The target was deoxyribose-phosphate aldolase from Thermosynechococcus vestitus.

Target sequence: MTEHDLFDLAPYIDHTQLDPLATRADIERCCGEAEQWKFAAVCVMPVWVKTAVQLLHRTPVKVCTVIGFPSGAHTSSTKLYEAQEAVDSGATELDVVINLGWLKEGNSEAVYRDIAQICAETGVTVKAILETTVLTEEEKQLAVDICLDAGVAFLKTSTGWRGGATVADVRLLKRLSRDRVGIKASGGIRTREQALELINAGATRLGTSRSLDLMQV

Starting minibinder sequence: MVDLNALSPEQNYEVMWEAQKEYLAESEWGRENGDEDGEVDLFEVPDDLYLAAFRELFPEAFR

Predicted complex (target, then binder):
């Protein structure tokens, strides 16, 4: 083994710039860093998708955006329009926040239709954001079952606006999904140690704005 | 030894899972909680033991 035997986090990282105050210069920096470090993707707000695509289309770095973010409480037709517009702009991955209110009142059909139509109509990788910190275990089980049936490619733990990923939640999502989908951990990932623990728990994508800190630069 | 940097994220999880399963099966916890074949269910392992196994088996990852 060489001095470069350190476990490489770059293939796991969705390098994230979701600050509502972000400027074009912030997006250019985010994309440049993702290209330099060979991160799996950038994750940007929908208004920045075209910019990110222009900067990254000649690279392997994917462009991910968020839909119905952060609340999940947008109407289903608005989420679908936002998702289709993002894909038309060149996004290849969509992180969609589920409707948490419908989930908490047991309206499984509404949660399902909200996500399933985006999966069906866009045909790209969809990651369902569950906001695990605000769910009971029973609500997590229900949300997982709904999202598996809807055809998501990933379950994503958090928006980052209501707390973040935990090892316990990633392990739980991995168990509940029975290896049928990927797990994206996000929210509050600030250190290489945290990232490694979440990967061990079953995450194959990490959403973080602190990616360079994880690379120890 | 498997080079985790040559594998995909999904393949790495499989390698780490199998290594930890074997390690914990031989531990005190595994001897008390394993099934009739001596295998453990990693989802039933307490979080602290699960993380400790990872650190023991892959110490270079944390440097």
């Amino acid at each position: 083994m060489t001095e470069h035997d350190l476990f490489d986090l770059a293939p796991y990282i969705d390098h994230t710039q979701l600050d509502p105050l972000a400027t074009r210069a912030d997006i250019e920096r985010c994309c440049g860093e993702a290209e330099q470090w060979k991160f799996a993707a950038v994750c940007v707000m929908p208004v920045w998708v075209k910019t990110a695509v222009q900067l990254l289309h000649r690279t392997p770095v994917k462009v991910c955006t968020v839909i119905g973010f952060p609340s999940g409480a947008h109407t289903s037709s608005t989420k679908l329009y936002e998702a289709q517009e993002a894909v038309d702009s060149g996004a290849t991955e969509l992180d969609v926040v589920i409707n948490l209110g419908w989930l908490k009142e047991g309206n499984s059909e509404a949660v399902y239709r909200d996500i399933a139509q985006i999966c069906a109509e866009t045909g790209v990788t969809v990651k369902a954001i569950l906001e695990t910190t605000v769910l009971t275990e029973e609500e997590k089980q229900l949300a997982v079952d709904i999202c598996l049936d809807a055809g998501v490619a990933f379950l994503k733990t958090s928006t980052g606006w209501r707390g973040g990923a935990t090892v316990a939640d990633v392990r739980l999502l991995k168990r509940l999904s029975r290896d049928r989908v990927g797990i994206k951990a996000s929210g509050g990932i600030r250190t290489r140690e945290q990232a490694l623990e979440l990967i061990n728990a079953g995450a194959t994508r990490l959403g973080t704005s602190r990616s360079l800190d994880l690379m120890q630069v | 030894m498997v080079d985790l940097n040559a594998l995909s994220p999904e393949q790495n999880y499989e390698v780490m899972w199998e290594a930890q399963k074997e390690y914990l099966a031989e531990s005190e916890w595994g001897r008390e909680n394993g099934d009739e074949d001596g295998e453990v269910d990693l989802f039933e392992v307490p979080d602290d033991l699960y993380l400790a196994a990872f650190r023991e088996l892959f110490p270079e990852a944390f440097r």

All structures and changes in binding described here were predicted by computation, and none was measured.

The first variant, E10L/V45K, was predicted to bind far worse than the starting design, which remained the reference. In that design, binder Glu10 in helix 1 lay against target Thr204, and the backbone of binder Val45, in the loop before helix 3, formed a hydrogen bond with target Arg171. The variant could not be placed on the target with confidence, so its new side chains had no reliable contacts to examine. Because the replacements were made together, this result alone did not show which was responsible.

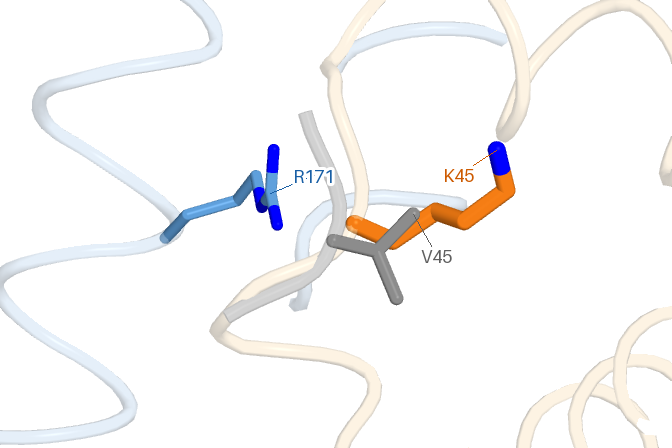
The V45K replacement near target Arg171, with the old side chain in gray, the new one in orange and the target residue in blue. Here and below, any dashes link polar atoms that lie close in one sampled model; a bond that most other predictions lack is treated as absent in the text.

Y50A, in helix 3, was predicted to bind worse and was not kept. Binder Tyr50 had rested against target Arg171 and Asn200 and formed a hydrogen bond with the Asn200 backbone, whereas alanine hardly reached either residue. The backbone hydrogen bonds from binder Leu42 and Val45 to target Arg171 also disappeared, and new contacts with target Met1 and Asp179 did not compensate. The tyrosine therefore seemed both to cover this surface and to help hold the arginine against the binder loop.

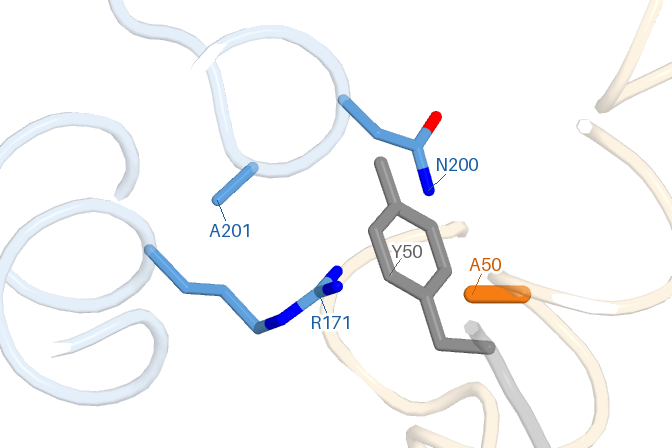
The Y50A replacement with target Arg171, Asn200 and Ala201.

For P9F, in helix 1, the prediction was worse binding, and the reference was unchanged. Phenylalanine touched the same target residues as proline had: Pro11, Tyr12 and Thr204. Further along the helix, binder Glu10 lost its contact with target Thr204, binder Asn12 its packing with target Phe7, and binder Gln20 its hydrogen bond to target Asn200. Binder Tyr13 and Met16 now met that asparagine instead. The bulky ring may have shifted the helix without reaching any new partner of its own.

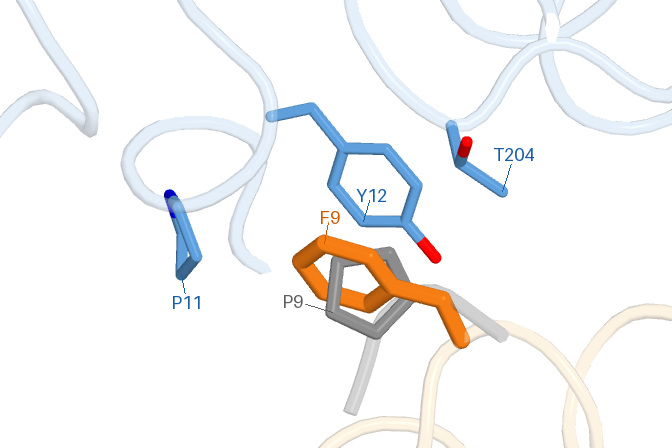
The P9F replacement with target Pro11, Tyr12 and Thr204.

The L4V variant was predicted to bind about as well as the reference and was not adopted. In the binder's N-terminal loop, valine preserved the contact that leucine had made with target Phe7 and also reached target Thr2. Binder Asp3 met the same threonine, and binder Met16 gained contacts with target Phe7 and Ile199. Either aliphatic side chain appeared adequate beside the aromatic ring, and the additional contacts brought no evident advantage.

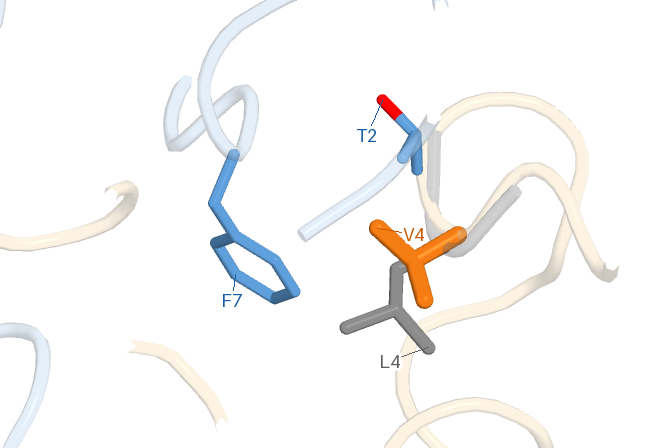
The L4V replacement with target Thr2 and Phe7.

P9I left predicted binding essentially unchanged, so proline was retained. Isoleucine occupied the same patch of target Pro11, Tyr12 and Thr204. Binder Asn5, Glu10 and Asn12 lost some packing, while binder Met16 reached target Asn200 and the backbone of binder Arg63 formed a hydrogen bond with target Arg192. Unlike P9F, this variant kept the hydrogen bond from binder Gln20. The comparison suggested that the patch accommodated a medium-sized aliphatic side chain more readily than an aromatic one.

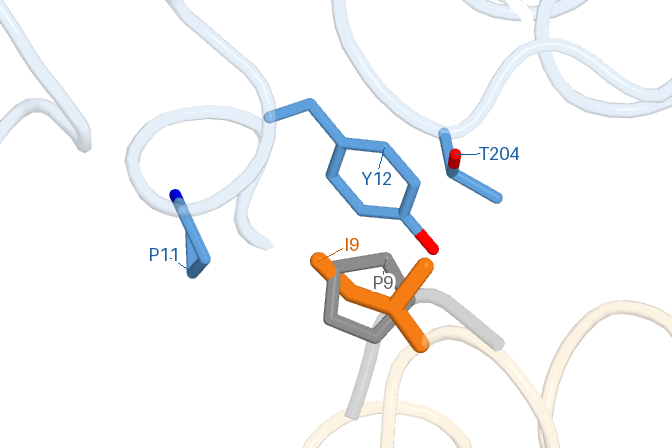
The P9I replacement with target Pro11, Tyr12 and Thr204.

The double replacement N12W/L51H was predicted to bind worse and was discarded. In helix 1, binder Asn12 had touched target Phe7 and formed a hydrogen bond with target Tyr12. Tryptophan kept only the Phe7 contact, and binder Leu4 and Asn5 came away from that ring. In helix 3, binder Leu51 had lain against target Glu197, and histidine extended this contact to target Val167 and Asn200, with a hydrogen bond to the latter. The losses clustered near the tryptophan, which suggested crowding around target Phe7, although neither replacement was tested alone.

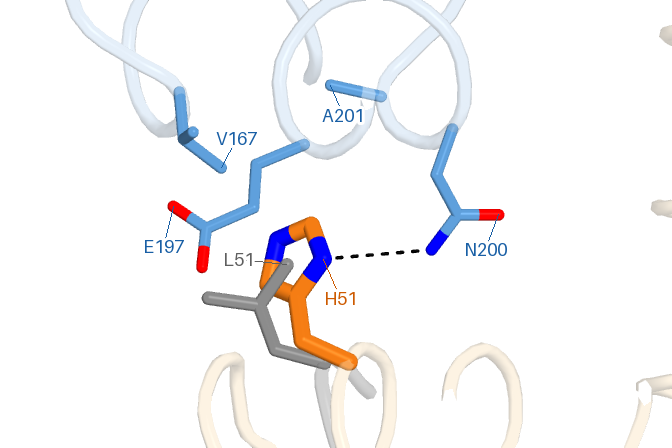
The L51H replacement with target Val167, Glu197, Asn200 and Ala201.

With Y50E, the binder was predicted to bind far worse, and tyrosine stayed in the reference. Glutamate formed a salt bridge with target Arg171 but gave up the ring's packing and the hydrogen bond to the target Asn200 backbone. As with alanine, the backbones of binder Leu42 and Val45 lost their hydrogen bonds to the arginine. Binder Arg55 also lost its packing against target Glu193. A complementary charge was apparently no substitute for a large aromatic side chain spanning target Arg171 and Asn200.

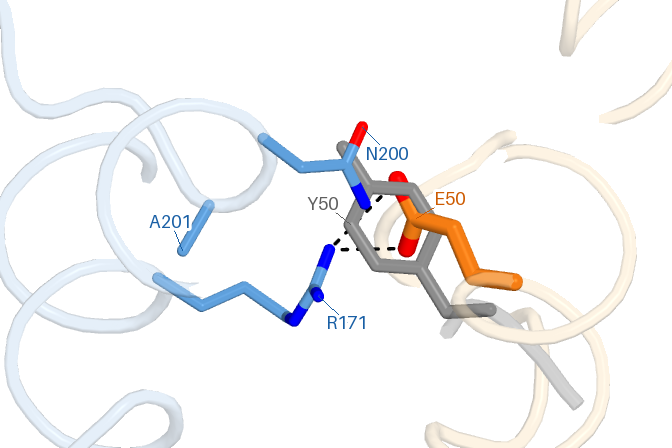
The Y50E replacement with target Arg171, Asn200 and Ala201.

F43N made little difference to predicted binding and was not carried forward. Binder Phe43, in the loop before helix 3, had lain across target Lys174 and Arg175, and the smaller asparagine touched only Arg175. Elsewhere, binder Met16 gained contacts with target Phe7 and Ile199. This ring seemed much less important than that of binder Tyr50, perhaps because contact with flexible, charged side chains contributed little here.

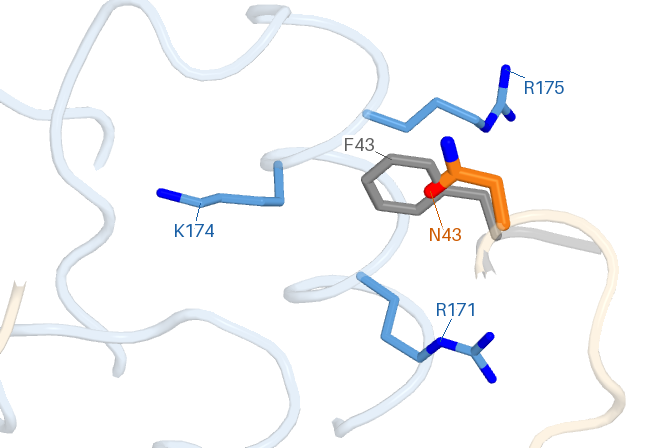
The F43N replacement with target Arg171, Lys174 and Arg175.

The V45E variant was predicted to bind far worse and was rejected. No reliable bound arrangement emerged, so the fate of the hydrogen bond between the binder Val45 backbone and target Arg171 could not be followed. Both variants with a charge at this position, one positive and one negative, had now fared alike, although only V45E isolated the effect. Simple repulsion from the arginine could not account for both. More plausibly, the nonpolar valine helped to shape the loop so that its backbone faced the target.

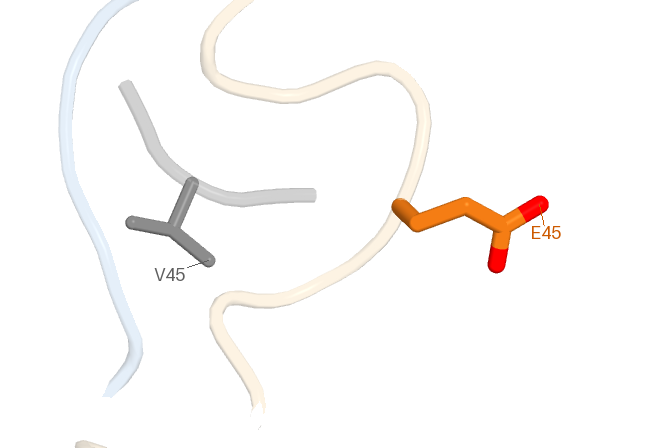
The V45E replacement, with the old binder laid onto the new pose and no target residue close enough to be drawn.

At the binder's C-terminus, R63L was predicted to bind much like the reference, which was kept. Binder Arg63 had only grazed target Leu6, Arg192 and Gln216. Leucine settled against target Thr2, Glu3 and Leu6, while binder Glu60 gained contact with target Leu6 and binder Asp47 packed against target Arg171. The leucine's contacts joined the ends of two chains, which are often mobile, and this may explain why they added so little.

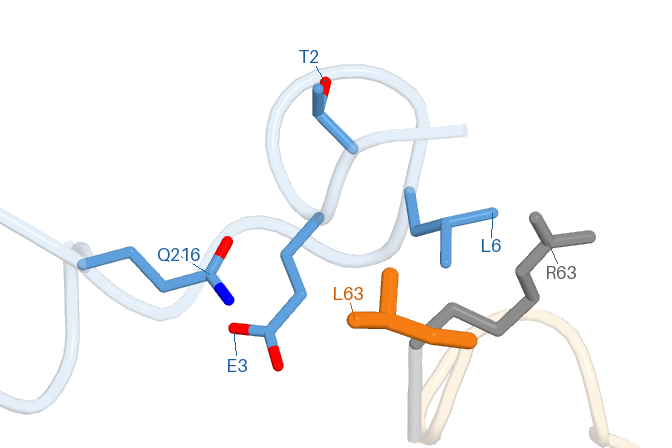
The R63L replacement with target Thr2, Glu3, Leu6 and Gln216.

R63W produced no appreciable change in predicted binding and was also set aside. In place of the arginine's glancing contacts, binder Trp63 formed hydrogen bonds with target Arg192 and Gln216, but it did so through its backbone. Binder Met16 and Asp47 gained some packing elsewhere. Since charged, aliphatic and aromatic residues all performed similarly, the terminal side chain probably contributed little to the interface.

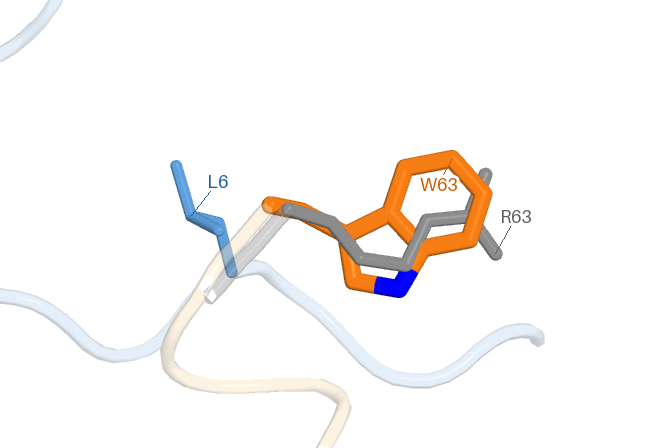
The R63W replacement with target Leu6.

The L51Q variant was predicted to bind better and became the new reference. Binder Gln51, in helix 3, retained the leucine's packing against target Glu197 and added hydrogen bonds to the backbone of that residue and to target Asn200. No other contacts changed. Glutamine likely suited this polar site because its methylene groups could still pack while its amide engaged partners that leucine could not. Histidine had also formed a hydrogen bond with target Asn200, but any benefit in that variant may have been masked by N12W.

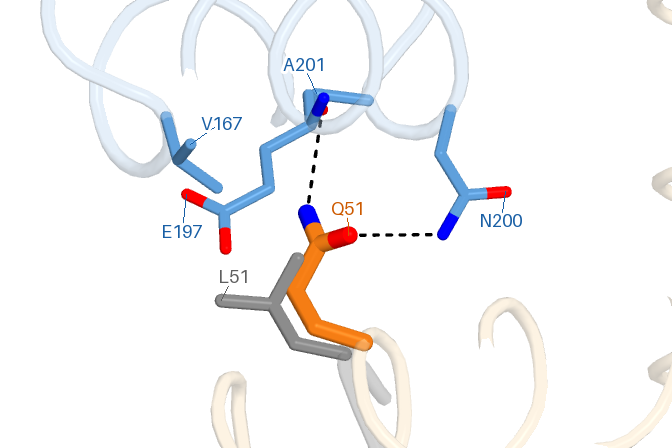
The L51Q replacement with target Val167, Glu197, Asn200 and Ala201.

Added to the L51Q reference, D47S/A61F was predicted to bind about equally well, and neither replacement was kept. Serine at binder position 47, in helix 3, removed the aspartate's salt bridge with target Arg171 and made only marginal contact. In the C-terminal loop, binder Ala61 had touched target Leu196 and formed a backbone hydrogen bond with target Arg192. Phenylalanine preserved both and also reached target Met1 and Phe7. A gain at one site may have offset a loss at the other, but both replacements could also have been nearly neutral.

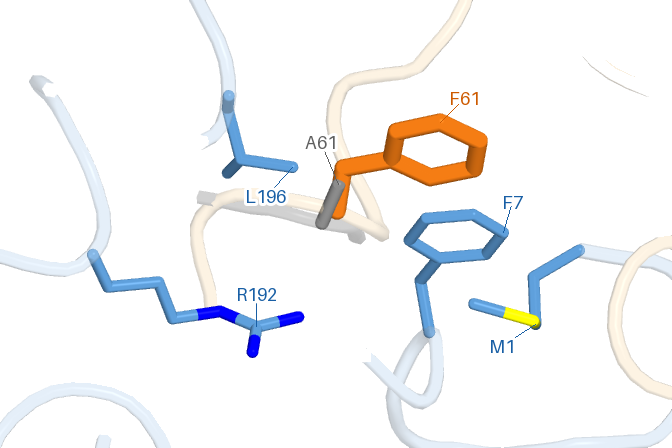
The A61F replacement with target Met1, Phe7, Arg192 and Leu196.

P9S/F54M was predicted to bind far worse, leaving the reference as it was. Binder Ser9 still touched target Tyr12 and Thr204 but lacked the proline's contact with target Pro11. In helix 3, binder Phe54 had covered target Leu196 and Asn200, whereas methionine reached only Asn200. Binder Ala61 also lost contact with target Leu196, and a new salt bridge between binder Glu44 and target Arg175 did not rescue the variant. Reduced nonpolar packing was a likely cause, although the share of each replacement remained unknown.

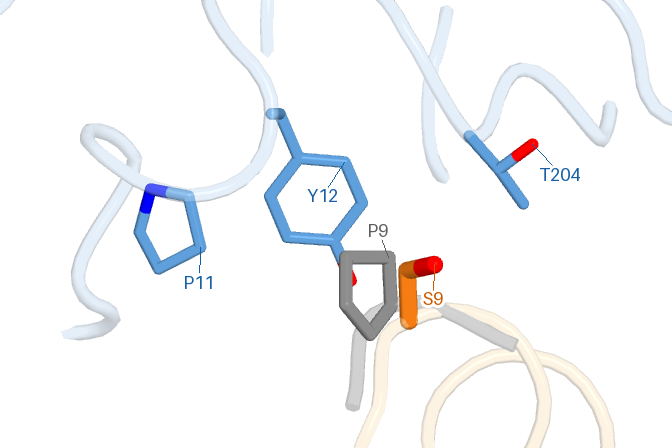
The P9S replacement with target Pro11, Tyr12 and Thr204.

For A61L, the prediction was better binding, and this replacement joined L51Q in the reference. Binder Leu61 kept the alanine's backbone hydrogen bond to target Arg192 and its contact with target Leu196, and it extended to target Phe7. Binder Met16 also came to rest against target Ile199. The larger side chain presumably filled hydrophobic space that alanine had left open. Phenylalanine had reached the same patch, so the result was consistent with D47S having hidden a benefit, without establishing it.

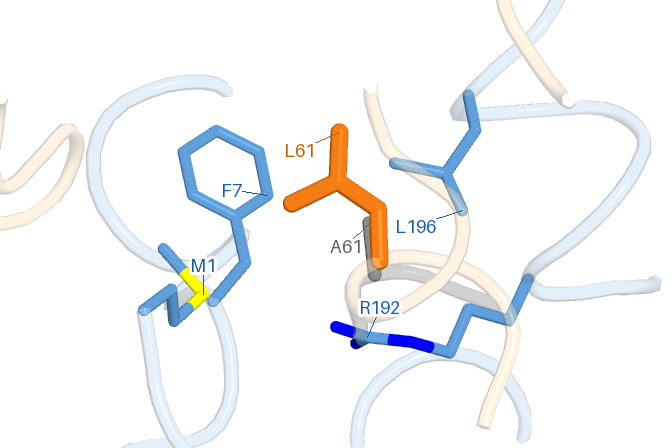
The A61L replacement with target Met1, Phe7, Arg192 and Leu196.

The Q20K/F43N variant was predicted to bind no better or worse than the L51Q/A61L reference and was not adopted. In helix 1, binder Lys20 maintained the glutamine's hydrogen bond to target Asn200 and also engaged that residue's backbone. The backbone of binder Tyr50 gained a hydrogen bond to the same asparagine. Against this, binder Asn43 lacked the phenylalanine's contact with target Lys174, binder Arg55 and Phe62 came away from target Glu193, and binder Glu60 approached the like charge of target Asp5. These gains and losses may have roughly balanced.

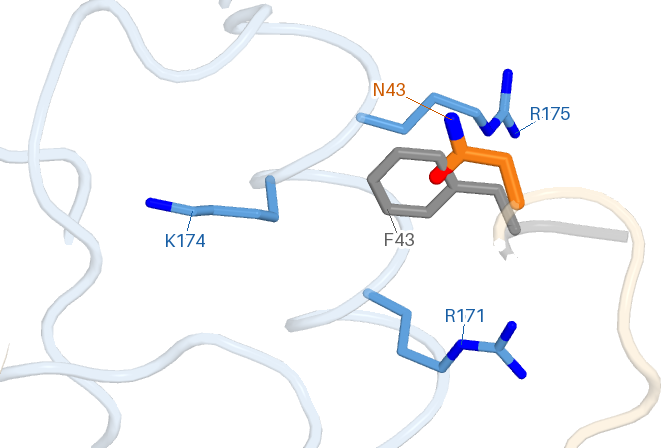
The F43N replacement of the Q20K/F43N variant with target Arg171, Lys174 and Arg175.

With E60Q, predicted binding stayed about the same, and glutamate was retained. Binder Glu60, in the C-terminal loop, had only brushed target Met1, and glutamine found no consistent partner. A salt bridge appeared between binder Arg63 and target Glu3 but, like earlier contacts between the chain ends, brought no clear benefit. Position 60 seemed too peripheral for its charge to matter much.

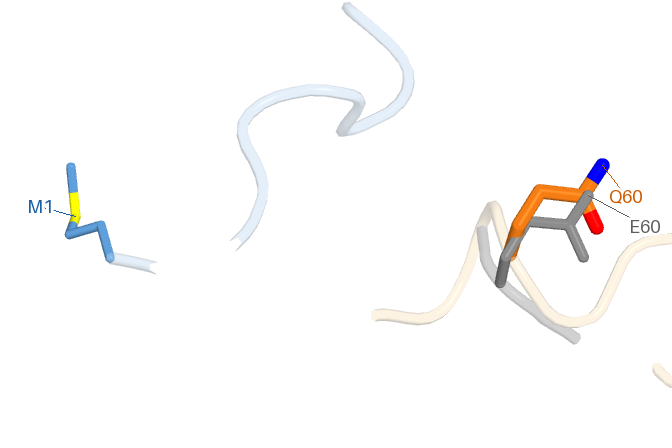
The E60Q replacement with target Met1.

M16F/Q20K was predicted to bind slightly better, and both replacements entered the reference. In helix 1, binder Phe16 lay against target Ile199, as methionine had. Binder Lys20 again added a hydrogen bond to the target Asn200 backbone while keeping the one glutamine had made. That asparagine also gained a hydrogen bond with the backbone of binder Tyr50 and packing from binder Gln51. A more rigid hydrophobic side chain and a closer polar network may each have helped. Neither could be credited alone, because Q20K had previously been tested only alongside F43N.

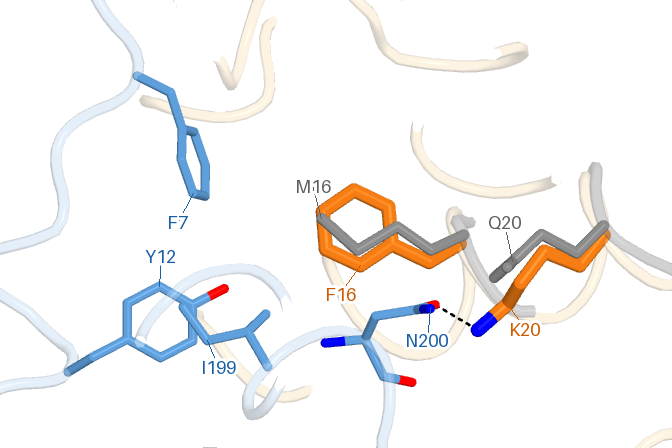
The M16F and Q20K replacements with target Phe7, Tyr12, Ile199 and Asn200.

The best design overall carried M16F/Q20K/L51Q/A61L. It was predicted to bind far better than the starting design, and its interface was modelled with confidence.

Final minibinder sequence: MVDLNALSPEQNYEVFWEAKKEYLAESEWGRENGDEDGEVDLFEVPDDLYQAAFRELFPELFR

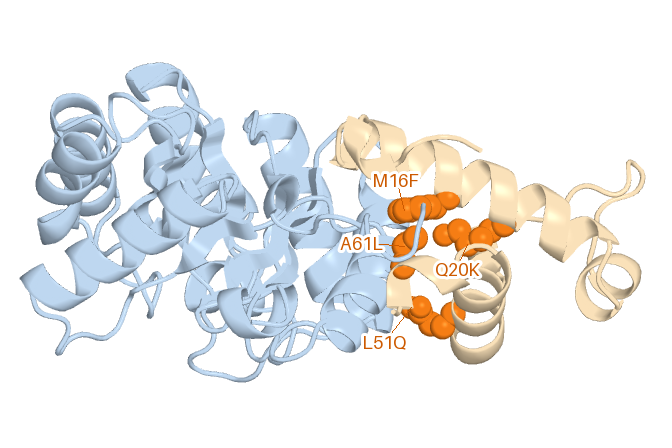
The whole final complex, with the target in pale blue, the binder in pale orange and the side chains that differ from the start as orange spheres.

Taken together, the predictions favored a binder that combined packing with hydrogen bonds around target Arg171, Glu197 and Asn200. This meant tyrosine at binder position 50, glutamine at 51, and valine at 45 in the loop whose backbone engaged the arginine. The hydrophobic surface of target Phe7 and Leu196 favored leucine over alanine at binder position 61, and probably phenylalanine at 54. In binder helix 1, proline or isoleucine suited position 9, the small, polar Asn12 appeared worth keeping, and Phe16 with Lys20 gave a slight joint gain.

The predictions disfavored replacing binder Tyr50 with a small or acidic residue, placing a charge at position 45, or introducing a bulky ring at position 9 and possibly 12. The replacements tried at binder positions 4, 43, 60 and 63 changed little, and extra contacts with the target's extreme N-terminus offered no predicted advantage. The replacements that improved predicted binding all preserved the contacts of the original residue, and most added to them with chemistry that matched the neighboring target surface.